Side chains at the interface of a nanobody and a Weissella head-tail adaptor protein

The target, a head-tail adaptor protein from Weissella: MRYNQRAKIVTRTYDVVDPDNDYEESISDWLPARITGVSIAMSMQIFGKANSTASAVHFKGNIYGIEGVIVDGIKRKPQAIFRARKNTIVIVSEA

The starting binder, a nanobody: QVQLQESGGGLVQAGESLRLSCAASGGSGYLVNMGWFRQAPGKEREFVASINLLEDTTYAMDFVKGRFTISRDNSKNTLYLQMNSLKPEDTAVYYCAASNEVEPTTSPGEYDYWGQGTQVTVSS

Co-folded model of the target and the binder:
């Protein structure tokens, strides 16, 4: 597989005293990424319908705490996150 | 945890067909890669075919291309292996395996979840 594209990850940092409302976002540097479509079957599982605007953003490594992904300057909210030992996949769609 | 249960094995004659099923249960509702391995007596576990459920792409070894087809049920976490034109050399225990790793692999060590296996015996 080739990670020829780039994306950024937005993570949330919580205040240890009040993590529900006192947090900051942290934006990563550019990360290698692979951006693909999402199968119809997977779209049905995630969205309850086919979603042609859905994309899978693949990152190397097991990444925690993802609150957003920035692709082409646009922050997208994760609709599902698949984490494994070697890869993390964030499913996003157009708003 | 994800649990995998194979079914559909049995005794058939050469040239016949079988369809193996693998039902996945437990764990999260999403698996990224599922595949089939087989193990004949005295041999190492051998990769047969896999499907990437996110992209709906398949990969199979040359020795089964054109004879075996991997597929899934869109409404269930169920994987199938349709085995046509069976040969005595296909006799083995067939195992279903799954991983959330995206990159395709033929290595058993890259699969995190395994079924108990189902016996396929092909007589001449």
């Amino acid at each position: 597989m080739r990670y020829n594209q780039r994306a950024k990850i937005v993570t949330r940092t919580y205040d240890v005293v009040d993590p529900d409302n006192d947090y900051e976002e942290s934006i990563s540097d550019w990360l290698p990424a692979r951006i693909t479509g999402v199968s119809i079957a997977m779209s049905m599982q995630i969205f309850g319908k086919a979603n042609s605007t859905a994309s899978a953003v693949h990152f190397k490594g097991n990444i925690y705490g993802i609150e957003g992904v920035i692709v082409d300057g646009i922050k997208r909210k994760p609709q599902a996150i698949f984490r494994a030992r070697k890869n993390t996949i964030v499913i996003v769609s157009e708003a | 945890q994800v649990q995998l249960q194979e079914s559909g094995g049995g005794l058939v004659q050469a040239g016949e067909s079988l369809r193996l099923s693998c039902a996945a249960s437990g764990g999260s509702g999403y698996l990224v890669n599922m595949g089939w391995f087989r193990q004949a007596p005295g041999k190492e576990r051998e990769f047969v075919a896999s499907i990437n459920l996110l992209e709906d792409t398949t990969y199979a070894m040359d020795f089964v291309k054109g004879r075996f087809t991997i597929s899934r049920d869109n409404s269930k976490n169920t994987l199938y292996l349709q085995m046509n034109s069976l040969k005595p050399e296909d006799t083995a225990v067939y195992y279903c395996a799954a991983s959330n790793e995206v990159e395709p692999t033929t290595s058993p060590g890259e699969y995190d979840y395994w079924g108990q296996g189902t016996q396929v015996t092909v007589s001449s």

The site combines the target's helical residues Met42, Gln45 and Ile46, strand residues such as His58, Phe82 and Ile89, and loop residues including Met1, Ser39, Arg85 and Lys86. Numbering is sequential along each chain, with no antibody scheme. All structures and binding changes here are computed, not measured in a laboratory.

Each round makes replacements in the parent, the best binder so far. They carry forward only if the variant becomes the new parent.

Round 1. Binder Tyr30, in CDR1, rests against target Gln45, Ile46 and Phe82. What does phenylalanine in its place do to predicted binding?

Prediction: It impairs binding, and the variant has no reliable placement. Only a hydroxyl is removed, and the old contacts do not explain the loss.

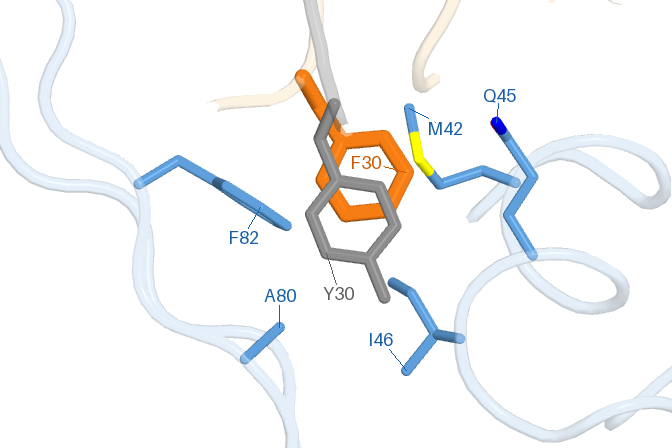
Phenylalanine in place of binder Tyr30 near target Gln45, Ile46 and Phe82, with the old side chain gray, the new one orange and the target blue. In every panel, a dashed line is a polar contact in that particular model; the text counts only contacts that most of the models share.

Round 2. Binder Val102, in CDR3, touches target Met1, His58, Asn87 and Ile89. Is a variant with tyrosine there a stronger binder in the model?

Prediction: Yes, far stronger, and it becomes the parent. Tyr102 packs against target Met1, His58 and Ile89 and keeps the backbone hydrogen bond to Asn87. Binder Glu103 gains a hydrogen bond to the target's Met1 backbone, while binder Glu55 loses its salt bridge to target Arg34. The ring probably covers this partly nonpolar patch more fully than valine.

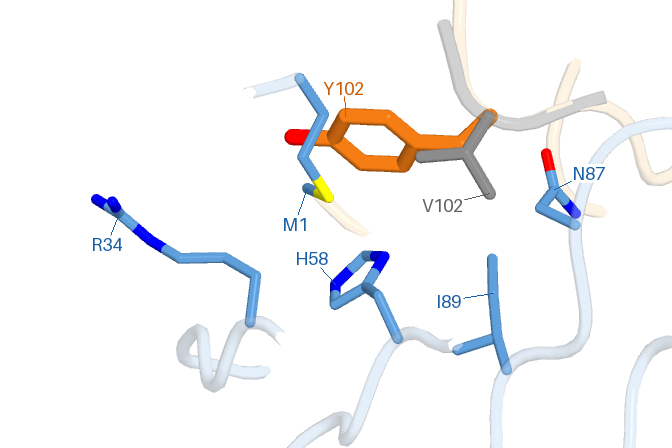
Tyrosine in place of binder Val102 near target Met1, His58, Asn87 and Ile89.

Round 3. Binder Leu31 grazes target Met42 and Phe82. In CDR2, Leu54 nestles against target Val38, Met42, Ala56 and Ile89, and Glu55 brushes target Thr36 and Ser39. Do aspartate at 31, asparagine at 54 and tyrosine at 55 improve modelled binding?

Prediction: No, binding is much worse, with no dependable pose. Polar asparagine may suit the greasy pocket poorly, though no replacement is isolated.

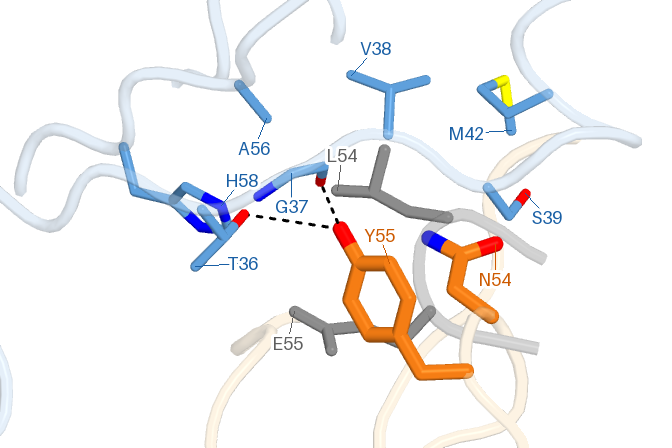
Asparagine at binder position 54 and tyrosine at 55 near target Val38, Ser39 and Met42.

Round 4. Binder Leu31 only skims target Met42 and Phe82. Which is expected to bind more tightly, the parent or a variant with tyrosine there?

Prediction: The parent, by far. The variant cannot be placed with confidence, which such light contacts do not explain.

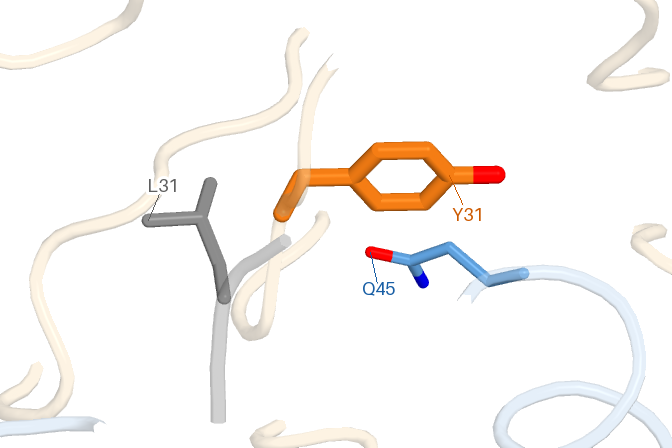
Tyrosine in place of binder Leu31 near target Gln45.

Round 5. Binder Tyr30 now also hydrogen-bonds to the target's Gln45 backbone. Asn100 touches target Phe82 and bonds through its backbone to Asn87, and Tyr102 covers target Met1, His58 and Ile89. With phenylalanine at 30, arginine at 100 and valine at 102, is predicted binding tighter or looser?

Prediction: Much looser, and the pose is uncertain. The changes at 30 and 102 both go in directions already disfavored, so arginine's share is unknown.

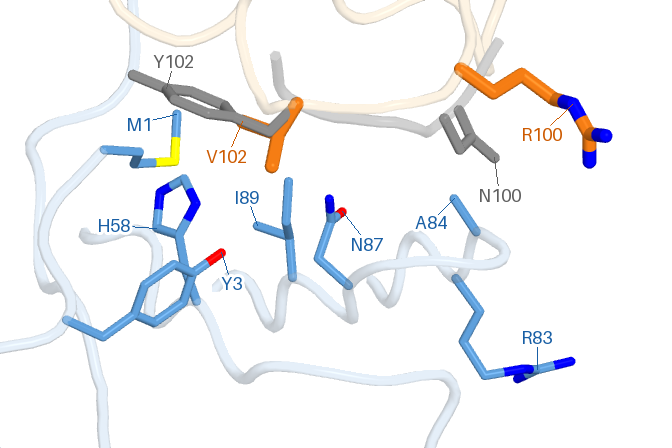
Arginine at binder position 100 and valine at 102 near target His58, Asn87 and Ile89.

Round 6. Binder Val32 sits against target Phe82 and Ile89, Leu53 bonds through its backbone to target Ser39, and Asp56 grazes that serine. True or false: lysine at 32, proline at 53 and tyrosine at 56 change computed binding very little.

Prediction: False; it deteriorates sharply, leaving no trustworthy pose. Lysine could bury a charge and proline could distort the loop, but their effects cannot be separated.

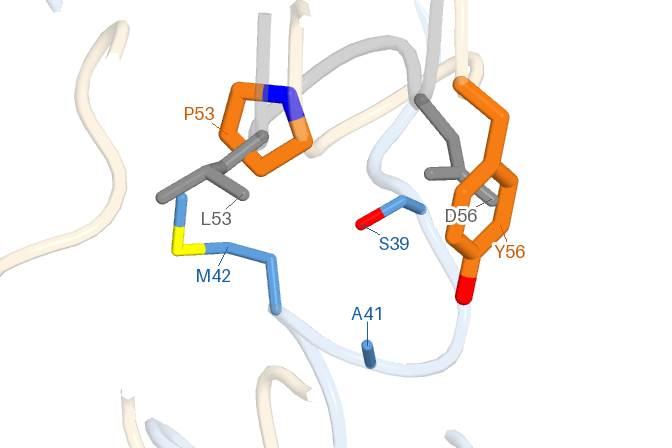
Proline at binder position 53 and tyrosine at 56, laid onto the parent's pose near target Ser39, Ala41 and Met42.

Round 7. Binder Tyr30 meets target Gln45, Ile46 and Phe82, Glu55 brushes target Thr36 and Ser39, and Tyr102 covers target Met1, His58 and Ile89. What do phenylalanine at 30, aspartate at 55 and valine at 102 do to modelled binding?

Prediction: They impair it greatly, and no convincing pose emerges. Losing both tyrosines may suffice, whatever aspartate does.

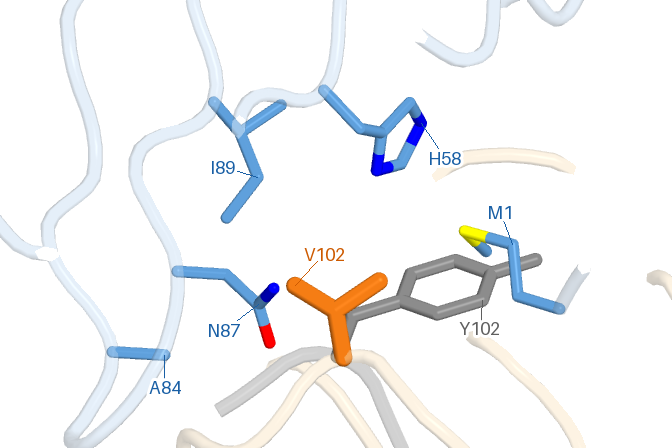
Valine in place of binder Tyr102 near target Met1, His58 and Ile89.

Round 8. Binder Glu101 lies against target Ala84 and Lys86 and hydrogen-bonds to the backbone of Arg85 and Lys86. Is a variant with alanine there predicted to bind more strongly?

Prediction: No, far more weakly. Ala101 makes no lasting contact, the binder shifts, and its Leu54 loses target Val38 and Ser39. New contacts elsewhere, including binder Glu55 with target Arg34, do not compensate. The carboxylate probably anchors CDR3 by accepting hydrogen bonds from the target loop.

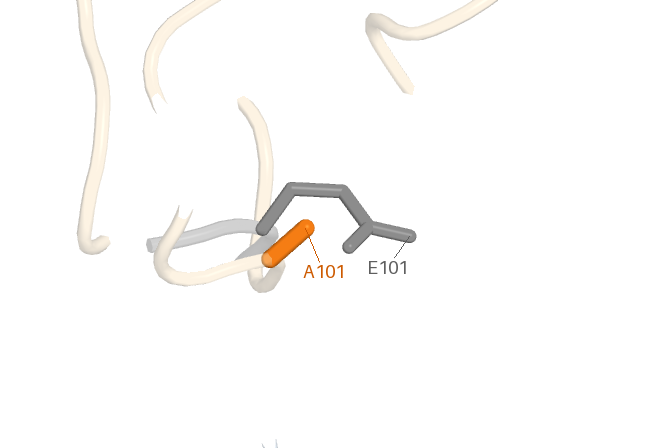
Alanine in place of binder Glu101, with the parent laid onto the variant's pose.

Round 9. Binder Leu53 and Leu54 bond through their backbones to target Ser39, and Asn100 does so to target Asn87. Does tyrosine at 53, with isoleucine at both 54 and 100, make the binder stick better in the model?

Prediction: No, much worse, with no credible placement. New side chains might disturb those backbone bonds, but no single culprit can be named.

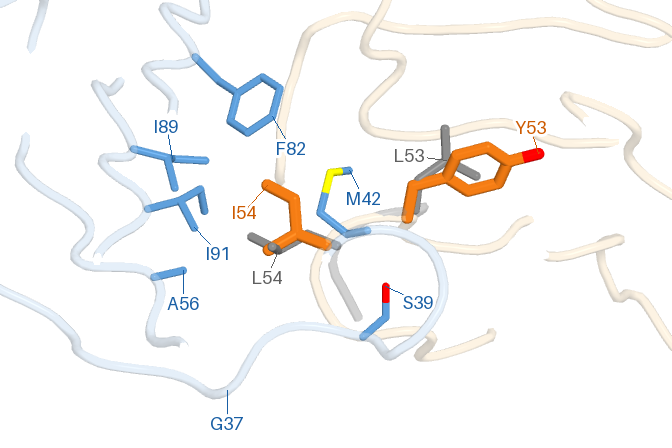
Tyrosine at binder position 53 and isoleucine at 54 near target Ser39, Met42 and Ile89.

Round 10. Binder Glu103 touches target Met1 and hydrogen-bonds to its backbone. Which should bind more tightly in the model, the parent or a variant with methionine there?

Prediction: The parent, by a wide margin; the variant's pose is unresolved. Methionine cannot make the same bond, though that alone may not account for the loss.

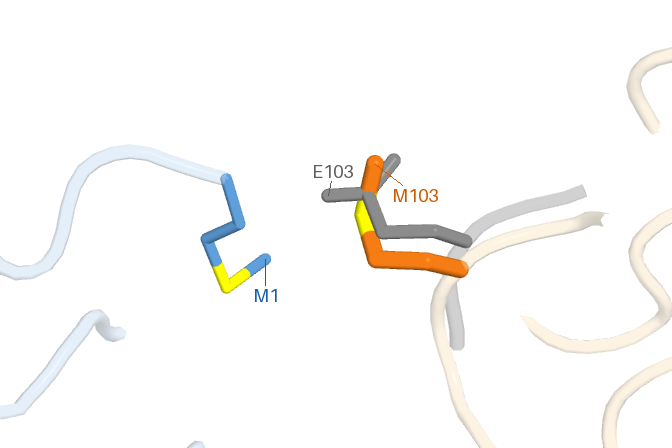
Methionine in place of binder Glu103, laid onto the parent's pose near target Met1.

Round 11. Binder Glu55 lightly touches target Thr36 and Ser39. With serine in its place, is expected binding tighter or looser?

Prediction: Looser. Ser55 still grazes target Ser39, but binder Leu54 loses target Ala56, Glu101 stops packing against target Lys86, and Asn100 loses its bond to target Asn87. The effect seems indirect, perhaps through how the binder sits.

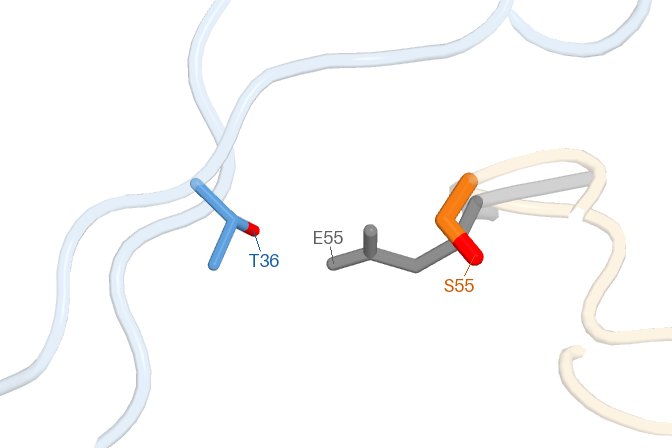
Serine in place of binder Glu55 near target Thr36.

Round 12. Binder Leu31 skims target Met42 and Phe82, Leu54 fills the pocket by target Val38 and Ile89, and Glu103 bonds to target Met1. True or false: phenylalanine at 31, methionine at 54 and tryptophan at 103 change predicted binding very little.

Prediction: False; it improves, giving a new parent. Met54 packs against target Met42 and Ile91 and keeps the backbone bond to Ser39. Phe31 and Trp103 make only glancing contact, and binder Glu110 loses a salt bridge to target Arg85. The contacts do not reveal which replacement helps, but the Glu103 bond appears dispensable.

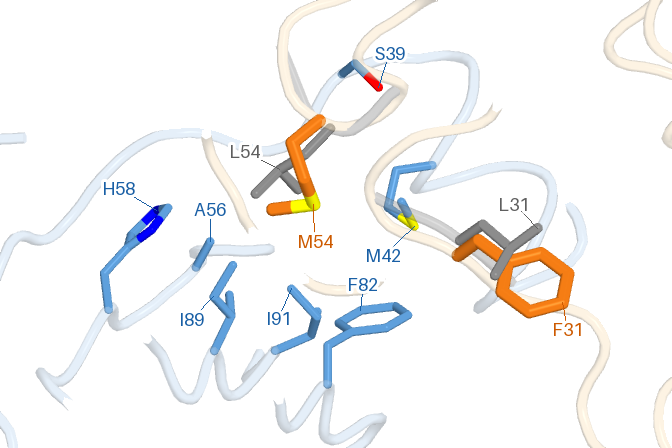
Phenylalanine at binder position 31 and methionine at 54 near target Met42, Phe82 and Ile91.

Round 13. Binder Tyr30 meets target Gln45, Ile46 and Phe82, Phe31 skims target Met42 and Phe82, and Val32 rests on target Phe82 and Ile89. What do lysine at 30, leucine at 31 and alanine at 32 do to computed binding?

Prediction: They impair it severely, leaving the pose in doubt. Together they probably remove too much nonpolar packing around target Phe82.

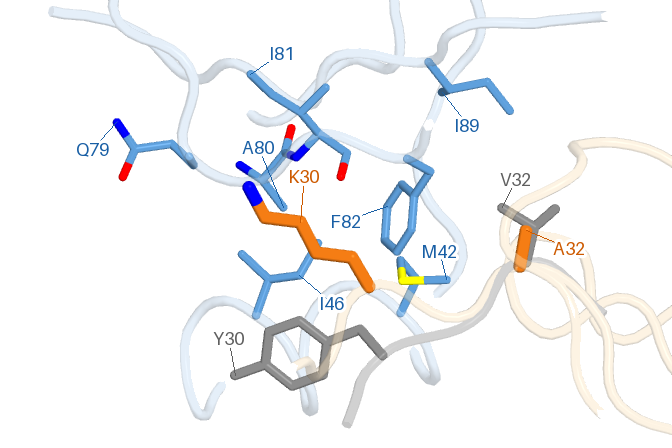
Lysine at binder position 30 and alanine at 32, laid onto the parent's pose near target Ile46, Phe82 and Ile89.

Round 14. Binder Tyr30 bonds to target Gln45, Met54 touches target Met42 and Ile91, and Trp103 grazes target Met1 and Lys86. Is a variant with methionine at 30, leucine at 54 and aspartate at 103 a stronger binder in the model?

Prediction: Yes, and it becomes the parent. Met30 packs against target Gln45, Ile46 and Phe82 without the hydrogen bond, Leu54 regains its earlier pocket contacts, and Asp103 brushes target Lys86. A negative charge may suit that lysine, but this round cannot divide the credit.

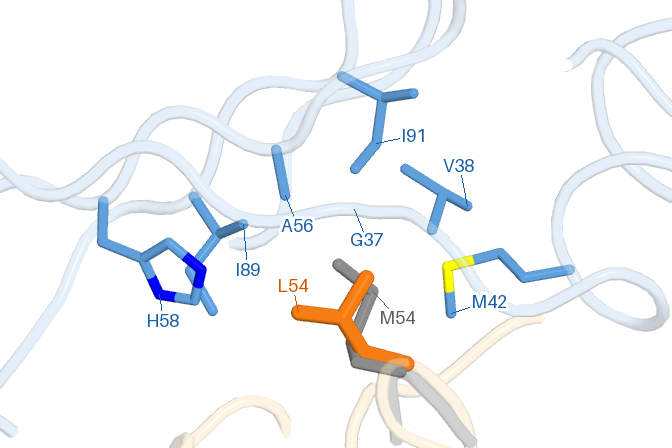
Leucine in place of binder Met54 near target Val38, Met42, Ala56 and Ile89.

Round 15. Binder Leu54 contacts target Val38, Met42, Ala56 and Ile89. Does isoleucine in its place improve predicted binding?

Prediction: No, binding stays roughly where it was, and leucine is kept. Ile54 retains target Met42, Ile89 and the backbone bond to Ser39. The pocket seems to accept nonpolar chains of similar size.

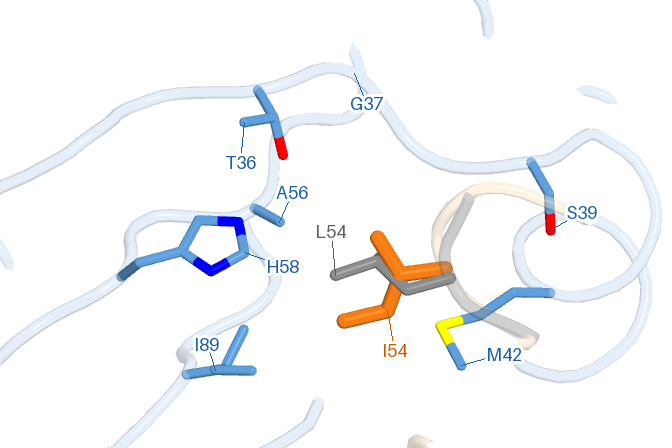
Isoleucine in place of binder Leu54 near target Ser39, Met42 and Ile89.

Round 16. Binder Leu54 occupies that pocket, Asn100 touches target Phe82 and Asn87, and Tyr102 covers target Met1, His58 and Ile89. Which is modelled to bind more tightly, the parent or a variant with tyrosine at 54, leucine at 100 and aspartate at 102?

Prediction: The parent, by far; the variant finds no reliable pose. Crowding at 54 and the lost ring at 102 are both plausible causes.

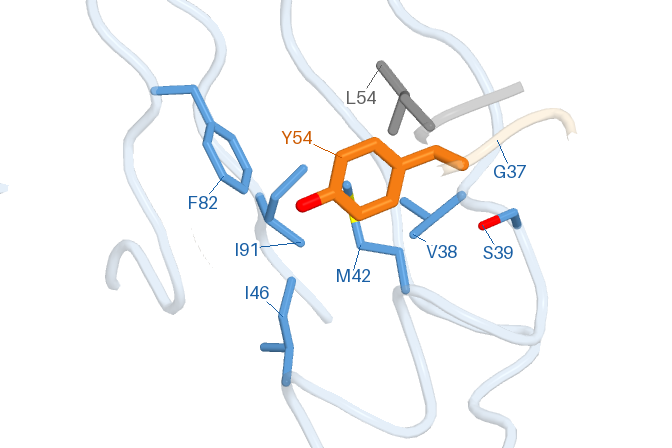
Tyrosine in place of binder Leu54, laid onto the parent's pose near target Val38, Met42 and Ile91.

Round 17. Binder Phe31 skims target Met42 and Phe82, Tyr102 covers target Met1, His58 and Ile89, and Gly109 in CDR3 makes no lasting contact. With leucine at 31, valine at 102 and serine at 109, is predicted binding tighter or looser?

Prediction: Much looser, with no secure placement. Round 2 makes valine the leading suspect, though the others may contribute.

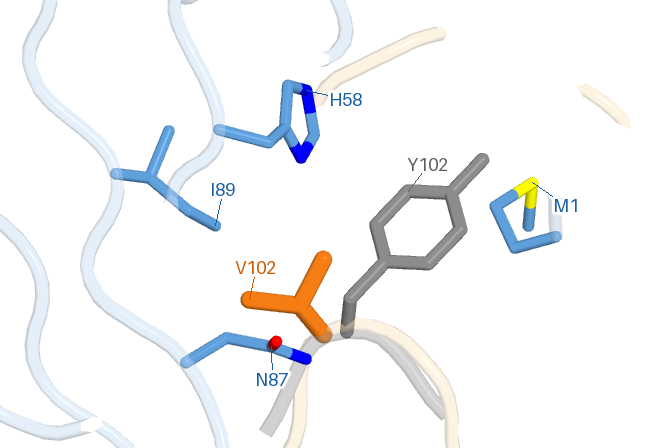
Valine in place of binder Tyr102 near target Met1, His58, Asn87 and Ile89.

Round 18. Binder Met30 lies against target Gln45, Ile46 and Phe82. True or false: threonine in its place changes expected binding very little.

Prediction: False; it deteriorates greatly. Thr30 only grazes target Gln45 and Phe82, and the pose shifts. Binder Glu55 pairs with target Arg34, but binder Val32, Asn77 and Asn100 lose their holds on target Ile89, Gln45 and Asn87, respectively. Threonine is probably too short and polar for this patch.

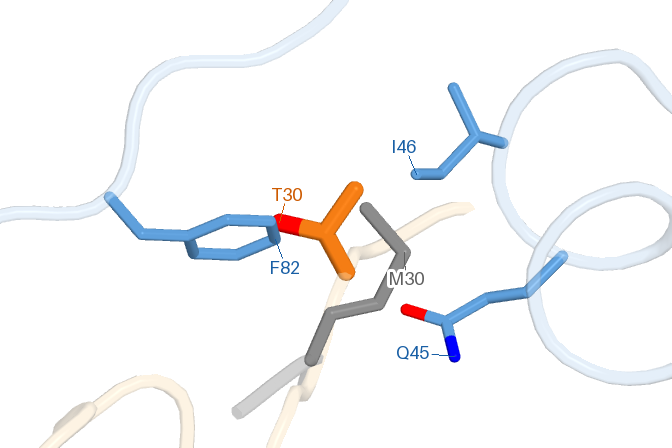
Threonine in place of binder Met30 near target Gln45, Ile46 and Phe82.

Round 19. Binder Met30 again starts against target Gln45, Ile46 and Phe82. What does tyrosine in its place do to modelled binding?

Prediction: It impairs binding, although Tyr30 touches the same residues. This isolates an advantage for methionine, whose flexible chain may fit more closely than a rigid ring.

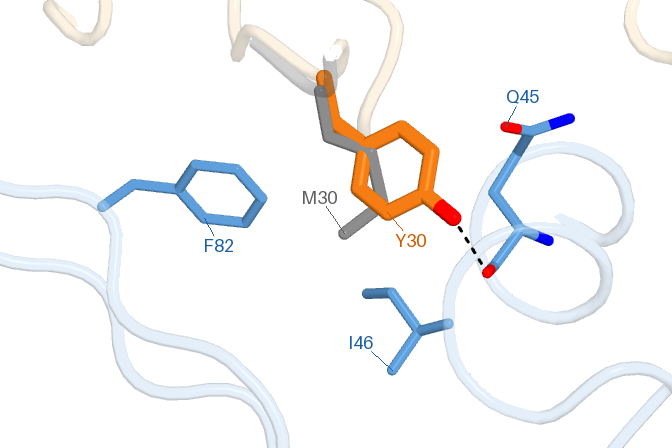
Tyrosine in place of binder Met30 near target Gln45, Ile46 and Phe82.

The best design comes from round 14 and differs from the start by Met30, Phe31, Tyr102 and Asp103. It has a confidently modelled interface and is predicted to bind far better than the starting nanobody.

Its sequence: QVQLQESGGGLVQAGESLRLSCAASGGSGMFVNMGWFRQAPGKEREFVASINLLEDTTYAMDFVKGRFTISRDNSKNTLYLQMNSLKPEDTAVYYCAASNEYDPTTSPGEYDYWGQGTQVTVSS

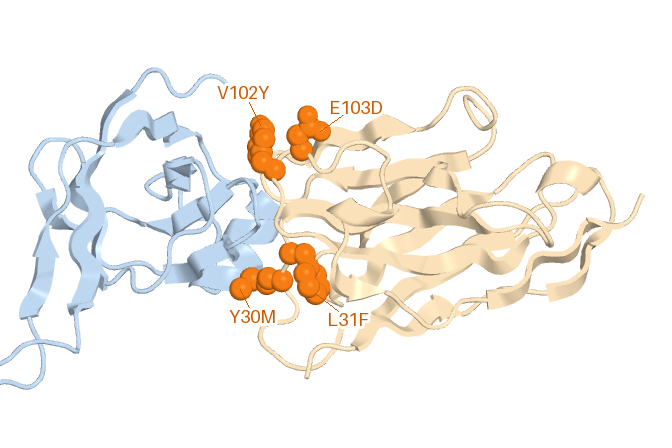
The final complex, with the target pale blue, the binder pale orange and side chains that differ from the start as orange spheres.

The predictions favor nonpolar packing held in register by hydrogen bonds to or from the backbone. Binder position 102 does best with tyrosine over target Met1, His58 and Ile89, position 101 with glutamate against the backbone of target Arg85 and Lys86, and position 30 with methionine against target Gln45, Ile46 and Phe82. Position 54 takes leucine or isoleucine beside target Met42 and Ile89, with a backbone bond to Ser39. The best model also keeps binder Val32 and Asn100 against target Phe82, and framework Asn77 bonded to target Gln45. Binder Glu110 pairs with target Arg85 and Lys86.

The predictions disfavor valine at binder position 102, alanine at 101, and threonine or aromatic rings at 30. Positions with little packing also call for care, since tyrosine at 31, serine at 55 and methionine at 103 each weaken computed binding on their own.